Student: A tyrosine on a helix stands out in this site, near a loop carrying a phenylalanine and a lysine. The target is the bacterial sigma 54 modulation protein / S30EA ribosomal protein, and the binder is a nanobody.

The target sequence is: MNIIIKSVDFKAGKNLEAFIKEKVKKLFDQCDNIIRANVILRKGASKKHENRLCEIRLVVPGYDHYVKKSSIGYRRAVSQSVDVLQEILRRNKSRSLAERVASA

The starting nanobody is: DVQLVESGGGLVQPGGSLRLSCAASGRTFSTLTMGWFRQAPGKAREFVVAIDWDGDTEDAVSLEGRFTISRDNAKNTVYLQINSLRPEDTAVYYCASLDDDDGVLSERESWYDYWGQGTLVTVSS

Here is the predicted structure of the unmutated complex.
């Protein structure tokens, strides 16, 4: 399980890092062929209250899945990003099964 | 809205120790990252040390671990223990807070929303 976390212009504390790894682990549990998850945390240039940005790039053989979310906090932005990626992985699995059935 | 009041500054001799206190009010202290900065005469304000709500810390490497931060959530207070005091530690020491329950630590002033008025530490022979 290869999770790379980068915090731009700040340090993520140990508990924030642990939270991110635990949430992202759900993706690896769901899909066996994930090569790497790249997580980038940024503070947006805007002074809006929802300026905590999370970007997750999920590297899979031959394809990447990318999500960007902003929220009032990084934990929420990470959770939202993982939720979206989980749905993407579920939909791709269902599509692949349906395609095999249709071609038969 | 957070109000921060520093205390414990004063005149100390080189090689001595001093503990500064910063009392916070006006918001849930347990969700704040707290930091200490200092400004020596004629110099820019510089980062000293920070502690997140869960007790993780980051300190300025140039200060060689002589500055230790701790927090007492029951008293809504953060402390700065300064050991092996040197004349160059003479400065106004500021407490600052970042309203962020994520566990963010930062050396940059621009991350901190609320600031105290400062307490003067003078180190002289």
């Amino acid at each position: 399980m290869n999770i790379i976390i980068k915090s731009v212009d700040f340090k993520a504390g140990k508990n924030l890092e642990a939270f991110i790894k635990e949430k992202v682990k759900k993706l690896f549990d769901q899909c066996d062929n994930i090569i790497r998850a790249n997580v980038i945390l940024r503070k947006g240039a805007s002074k809006k209250h929802e300026n905590r940005l999370c970007e997750i790039r999920l590297v899979v053989p031959g394809y990447d899945h990318y999500v960007k979310k902003s929220s009032i906090g990084y934990r929420r932005a990470v959770s939202q990003s993982v939720d979206v990626l989980q749905e993407i992985l579920r939909r791709n699995k269902s599509r692949s099964l349906a395609e095999r059935v249709a071609s038969a | 809205d957070v109000q921060l009041v520093e205390s414990g500054g004063g005149l100390v001799q080189p090689g001595g120790s001093l503990r500064l206190s910063c009392a916070a009010s006006g918001r849930t202290f347990s969700t704040l990252t707290m930091g200490w900065f200092r400004q020596a005469p004629g110099k820019a304000r510089e980062f000293v040390v920070a502690i997140d709500w869960d007790g993780d810390t980051e300190d300025a490497v140039s200060l060689e671990g002589r500055f230790t931060i701790s927090r007492d959530n029951a008293k809504n207070t953060v402390y700065l223990q300064i050991n092996s005091l040197r004349p160059e530690d003479t400065a106004v020491y500021y407490c600052a807070s970042l309203d962020d329950d994520d566990g963010v630590l930062s050396e940059r002033e621009s991350w901190y929303d609320y600031w105290g008025q400062g307490t003067l530490v003078t180190v002289s022979s």

How do they meet?

Tutor: Every structure and outcome here is computed rather than measured. Numbering runs sequentially along each chain, with no antibody scheme.

Your tyrosine is target Y74. In the binder's CDR3, V104 and W111 rest against it and target F10, while D102 hydrogen-bonds to the backbone of target Y74 and R75. Binder G103 and L105 pair backbone to backbone with target G13 and K11, and binder R108 forms a salt bridge with target D9. From CDR2, D54, D56, T57 and E58 meet the target stretch that includes K11, K14 and N15.

Student: Each step makes replacements in the current lead, the best binder so far. What does D56->S + S110->D do?

Tutor: The pair is computed to be favorable and becomes the current lead. In CDR2, S56 keeps the aspartate's hydrogen bond to the target K14 backbone but gives up its packing against that residue. In CDR3, S110 only grazes target K43, and D110 has no lasting contact. Binder D54 gains a hydrogen bond to the target N15 backbone, while binder R108 loses its packing against target D9. A smaller, neutral residue may help CDR2 settle, but neither replacement can take the credit alone.

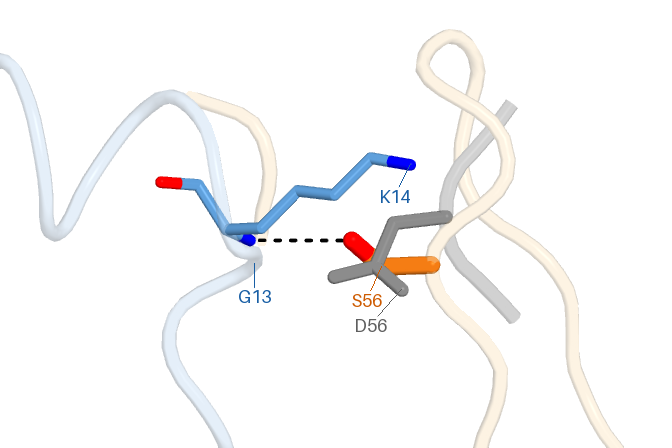
Binder D56->S beside target G13 and K14, with the old side chain gray, the new one orange and target residues blue. The close-ups each come from a single predicted structure, whose polar contacts are dashed; the text counts only contacts that most of the models share.

Student: What about D54->G + D102->P?

Tutor: That is computed to be strongly unfavorable. In the current lead, D54 lies against target K14 and N15 and hydrogen-bonds to N15, while D102 holds the backbone of target Y74 and R75. The variant cannot be placed reliably. Both carboxylates disappear, and proline also lacks a backbone NH, so lost hydrogen bonds in either loop could be responsible.

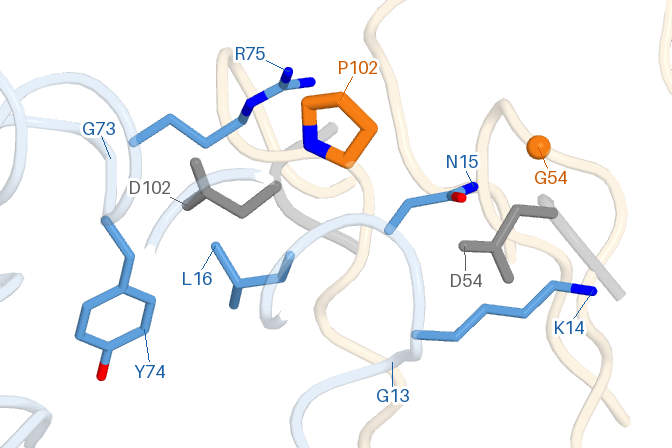
Binder D102->P + D54->G with target G13 to L16 and G73 to R75.

Student: And S56->G alone?

Tutor: Glycine there is computed to be unfavorable, so serine stays. The hydrogen bond to the target K14 backbone goes, leaving G56 without a stable contact. Binder E58 gains a salt bridge to target K11, which apparently does not compensate. The serine hydroxyl probably matters, though glycine may also loosen CDR2.

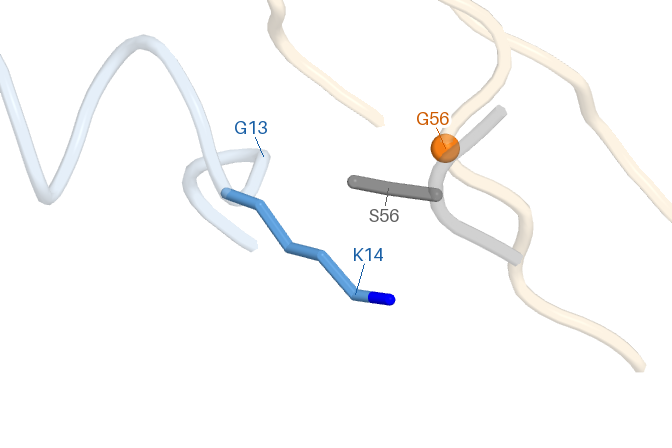
Binder S56->G next to target G13 and K14.

Student: How does D102->E + V104->L + L105->M fare?

Tutor: It is computed to be very unfavorable, and no dependable binding arrangement emerges. In the current lead, these CDR3 residues bond to the target backbone at Y74, R75 and K11, and V104 nestles against target F10 and Y74. Each replacement keeps its chemical class but changes length or shape. That suggests a close fit, where similar chemistry is not enough, though we cannot tell which position objects.

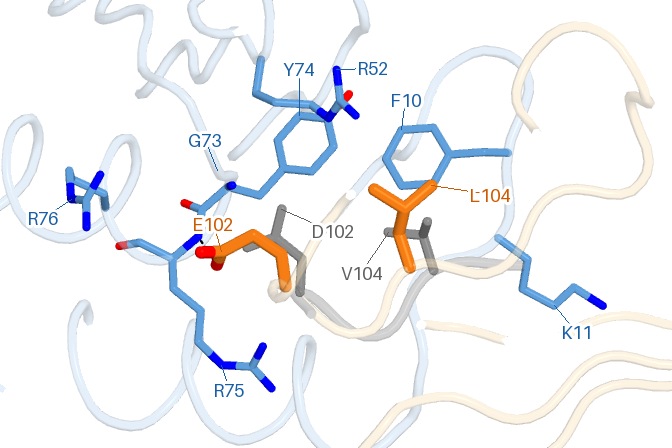
Binder D102->E + V104->L among target residues including F10, K11, Y74 and R75.

Student: What happens with D100->Y?

Tutor: This single replacement is computed to be strongly unfavorable. Binder D100, in CDR3, only brushes target R52, yet the variant has no trustworthy placement. So slight a contact does not explain the result. Perhaps the aspartate supports the loop's shape, or its charge suits the nearby arginine.

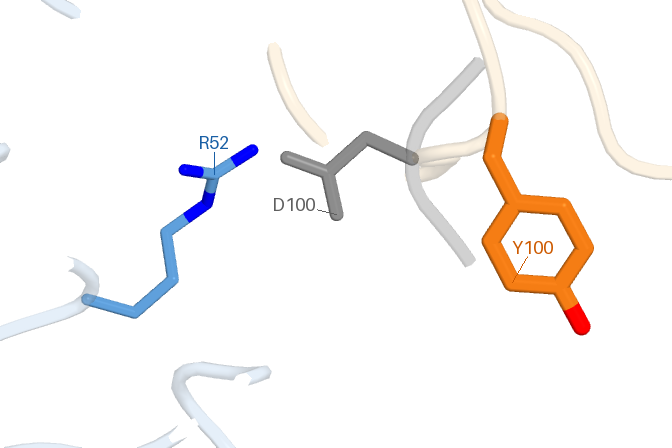
Binder D100->Y near target R52, with the variant laid onto the earlier design's pose.

Student: And E58->L?

Tutor: Leucine is computed to be favorable, and it joins the current lead. Both the old and new side chains at this CDR2 position lie against target K11. It is tempting to pair lysine with an acid, but its charge sits at the end of a long hydrocarbon stem. Leucine may suit that stem while avoiding the cost of pulling water off a carboxylate.

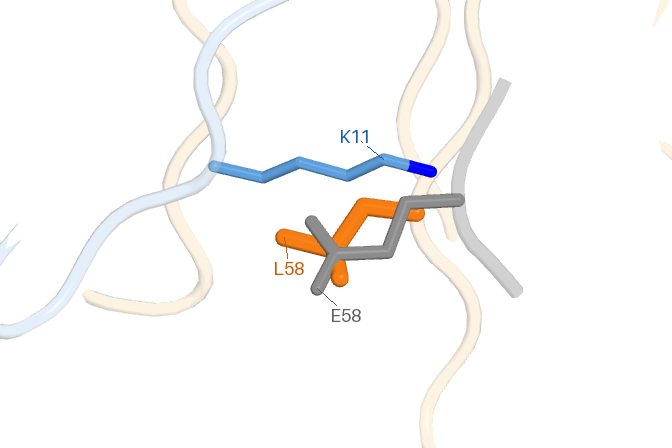
Binder E58->L beside target K11.

Student: What comes of T57->V + L98->F?

Tutor: The step is computed to be about neutral, and the current lead stands. Binder position 57 bonds to target K11 through its own backbone, which valine does just as threonine does. Position 98, in CDR3, makes no persistent target contact with either side chain. The salt bridge from binder R108 to target D9 is lost without an evident net cost.

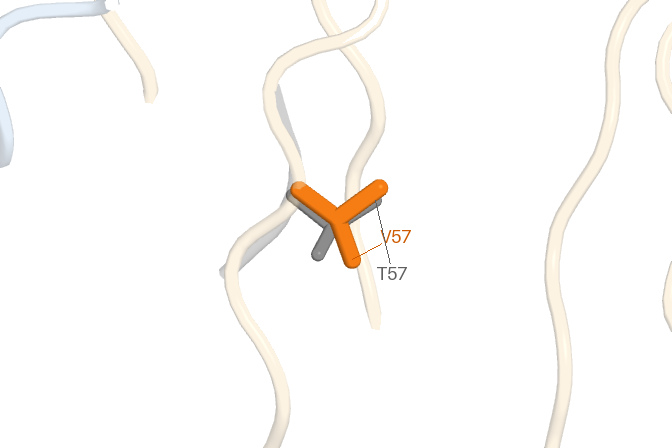
Binder T57->V, with no target residue close enough to be drawn.

Student: How about D52->N + L58->G?

Tutor: Together they are computed to be unfavorable. Binder position 52, in CDR2, skims target G13 before and after. G58 loses the leucine's packing against target K11, and binder D54 loses a hydrogen bond to target N15. Uncovering the lysine stem is a plausible cause, although N52 may contribute.

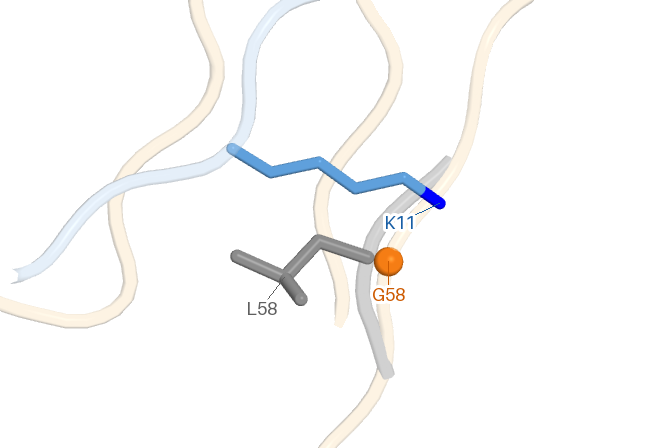
Binder L58->G beside target K11.

Student: What is the result of D54->K + S56->T + V104->W?

Tutor: The combination is computed to be highly unfavorable, with no credible pose to inspect. Lysine reverses the charge where binder D54 bonds to target K14 and N15. Threonine adds a branch where binder S56 sits against target G13 and bonds to the K14 backbone. Tryptophan puts a double ring where valine meets target F10 and Y74. Any of these could spoil the fit.

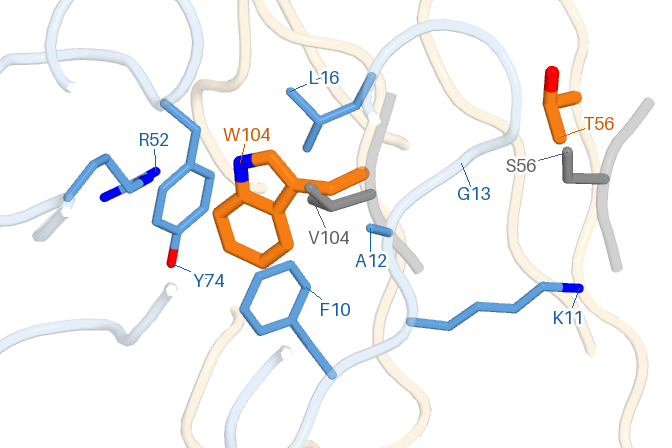
Binder V104->W + S56->T with target residues including F10, G13 and Y74.

Student: And L98->F by itself?

Tutor: It is computed to make essentially no difference and is not kept. Neither side chain engages the target steadily, and binder R108 again loses its salt bridge to target D9. That loss therefore seems to follow F98 indirectly, and the bridge appears to contribute little.

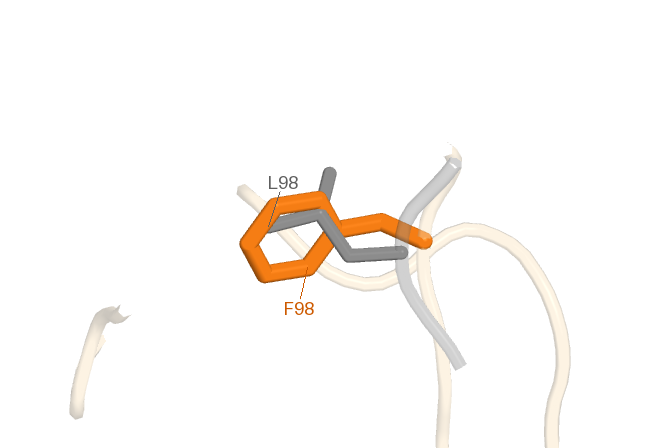
Binder L98->F, with no target residue near enough to be shown.

Student: What does T57->I + D101->N + G103->L give?

Tutor: A variant that is computed to be strongly unfavorable and cannot be positioned with confidence. In the current lead, T57 and G103 use their backbones to bond to target K11 and G13, while D101 in CDR3 hardly reaches target R75. Glycine lets backbones approach closely and adopts angles that other residues resist. I suspect the leucine, but this step does not isolate it.

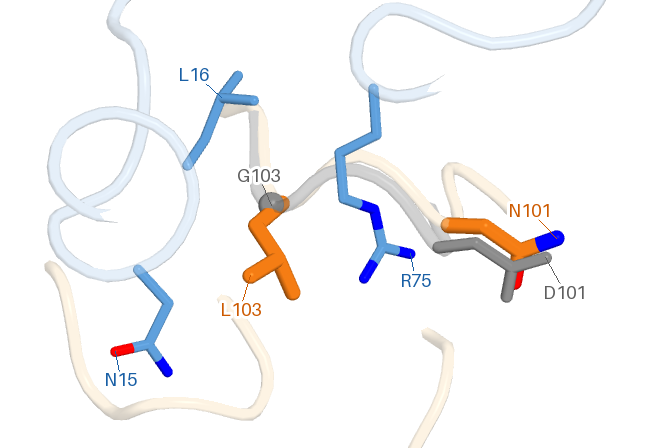
Binder G103->L + D101->N with target N15, L16 and R75.

Student: And D52->E + L58->A + D102->G?

Tutor: This set is computed to be unfavorable by a wide margin, and its binding geometry is uncertain. Glutamate lengthens a binder residue that just reaches target G13, and alanine shortens the one lying on target K11. Glycine removes the carboxylate that bonds to the backbone of target Y74 and R75. Both loops may lose their hold at once.

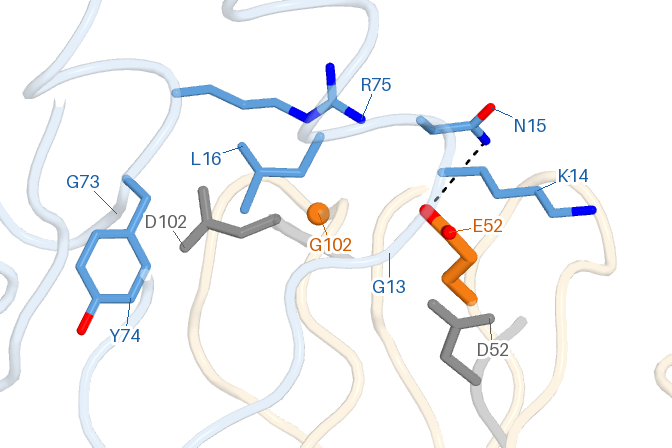
Binder D102->G + D52->E with target G13 to L16 and G73 to R75.

Student: How does S56->N + T57->P + L105->V turn out?

Tutor: It is computed to be very unfavorable, leaving no reliable picture of the complex. In the current lead, S56 bonds to the target K14 backbone, and the backbones of T57 and L105 both bond to target K11. Proline restricts the chain and cannot donate a backbone hydrogen bond, while valine branches close to the main chain. Disturbed pairing around target K11 is a reasonable guess, though the larger N56 could also interfere.

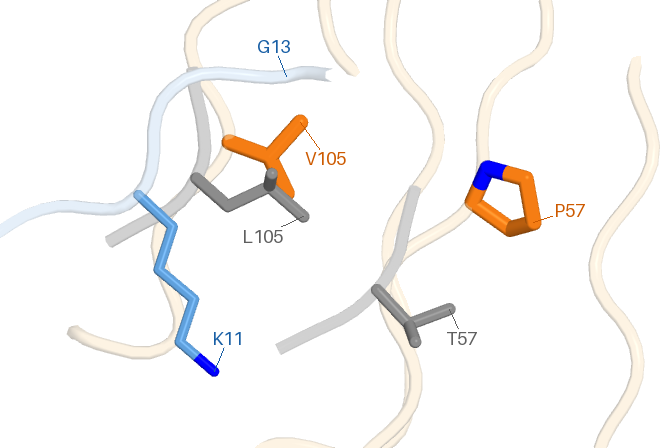
Binder L105->V + T57->P near target K11 and G13.

Student: What about W53->S + G103->R?

Tutor: The effect is computed to be large and unfavorable, with no convincing placement on the target. Before the change, W53 in CDR2 leans on target N15, and binder G103 pairs with the target G13 backbone. Both variants that give position 103 a side chain fare badly, which hints that glycine is needed, although each carries other replacements.

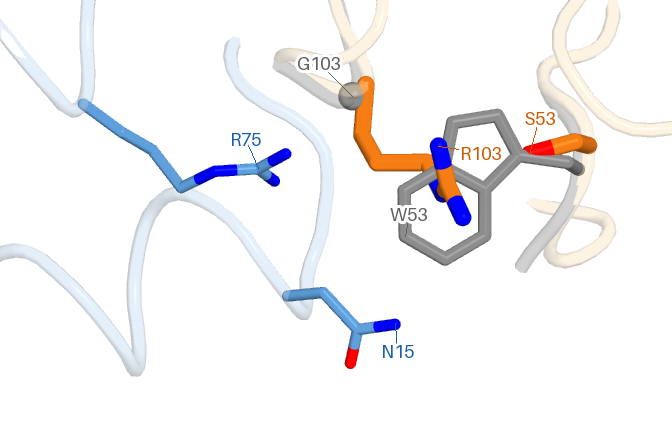
Binder G103->R + W53->S with target N15 and R75.

Student: And D52->I + W53->D + T57->V?

Tutor: This trio is computed to be favorable, and all three enter the current lead. Binder I52 still only grazes target G13, V57 keeps the backbone bond to target K11, and D53 gives up the tryptophan's contact with target N15. Binder D54 trades a hydrogen bond to target N15 for one to the K14 backbone. CDR2 may sit better this way, but the contacts do not fully explain the gain. Since W53 proves dispensable here, R103 looks the likelier problem in the previous step.

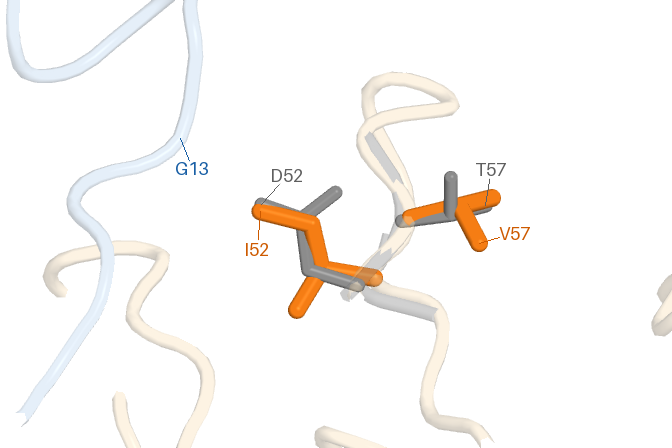
Binder T57->V + D52->I near target G13.

Student: What does D54->L + S56->E + D100->Y do?

Tutor: It is computed to be strongly unfavorable, and the binder shifts on the target. L54 touches target N15 but lacks the aspartate's hydrogen bonds. E56 keeps the bond to the target K14 backbone, rests against that residue and forms a salt bridge with target K11. Y100 meets target I72, where D100 only brushes target R52, and the binder D110 backbone bonds to target K43. Meanwhile, binder V57 and L58 lose their hold on target K11, and binder D102 no longer lies against target G73. The new contacts seem a poor exchange for the old ones.

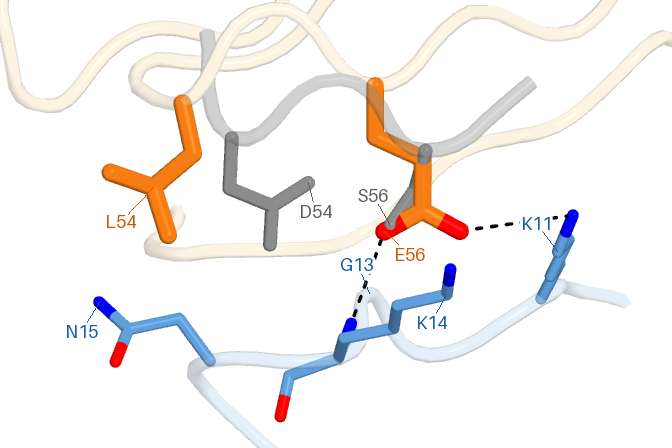
Binder D54->L + S56->E with target K11, G13, K14 and N15.

Student: Which design comes out best overall?

Tutor: The one carrying D52->I + W53->D + D56->S + T57->V + E58->L + S110->D. It is predicted to bind far better than the starting nanobody, and its interface is modelled with confidence.

Its sequence is: DVQLVESGGGLVQPGGSLRLSCAASGRTFSTLTMGWFRQAPGKAREFVVAIIDDGSVLDAVSLEGRFTISRDNAKNTVYLQINSLRPEDTAVYYCASLDDDDGVLSEREDWYDYWGQGTLVTVSS

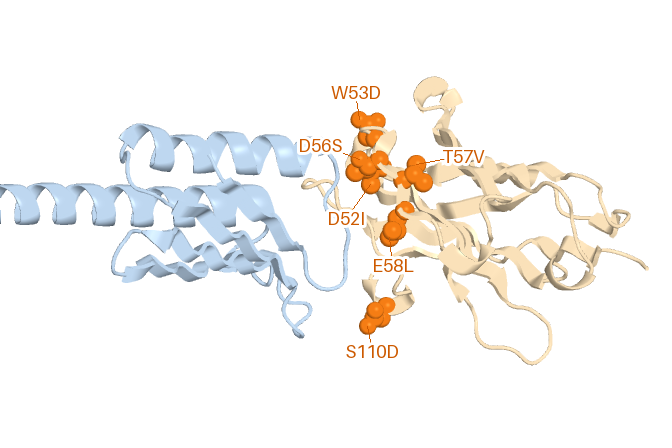
The whole final complex, with the target pale blue, the binder pale orange and side chains that differ from the start as orange spheres.

Student: So what does this target want from a binder?

Tutor: The predictions favor hydrogen bonds to the target's backbone, supported by compact hydrophobic packing. In CDR2, that means aspartate at 54 for target K14 and N15, a small serine at 56 for the K14 backbone, and leucine at 58 along target K11. Position 57 works through its backbone and accepts threonine or valine.

In CDR3, they favor keeping D102 at target Y74 and R75, G103 against target G13, V104 and W111 on target F10, and L105 paired with target K11. Support for these comes from contacts and grouped replacements, and W111 is never varied. Binder D100 is also worth keeping over tyrosine, despite its slight contact.

The predictions argue against glycine at 56 and, less directly, against trimming 58, removing the aspartates at 54 or 102, adding bulk at 103 or 104, and putting proline where the backbone bonds to the target. They give little reason to chase salt bridges at the expense of that close backbone fit.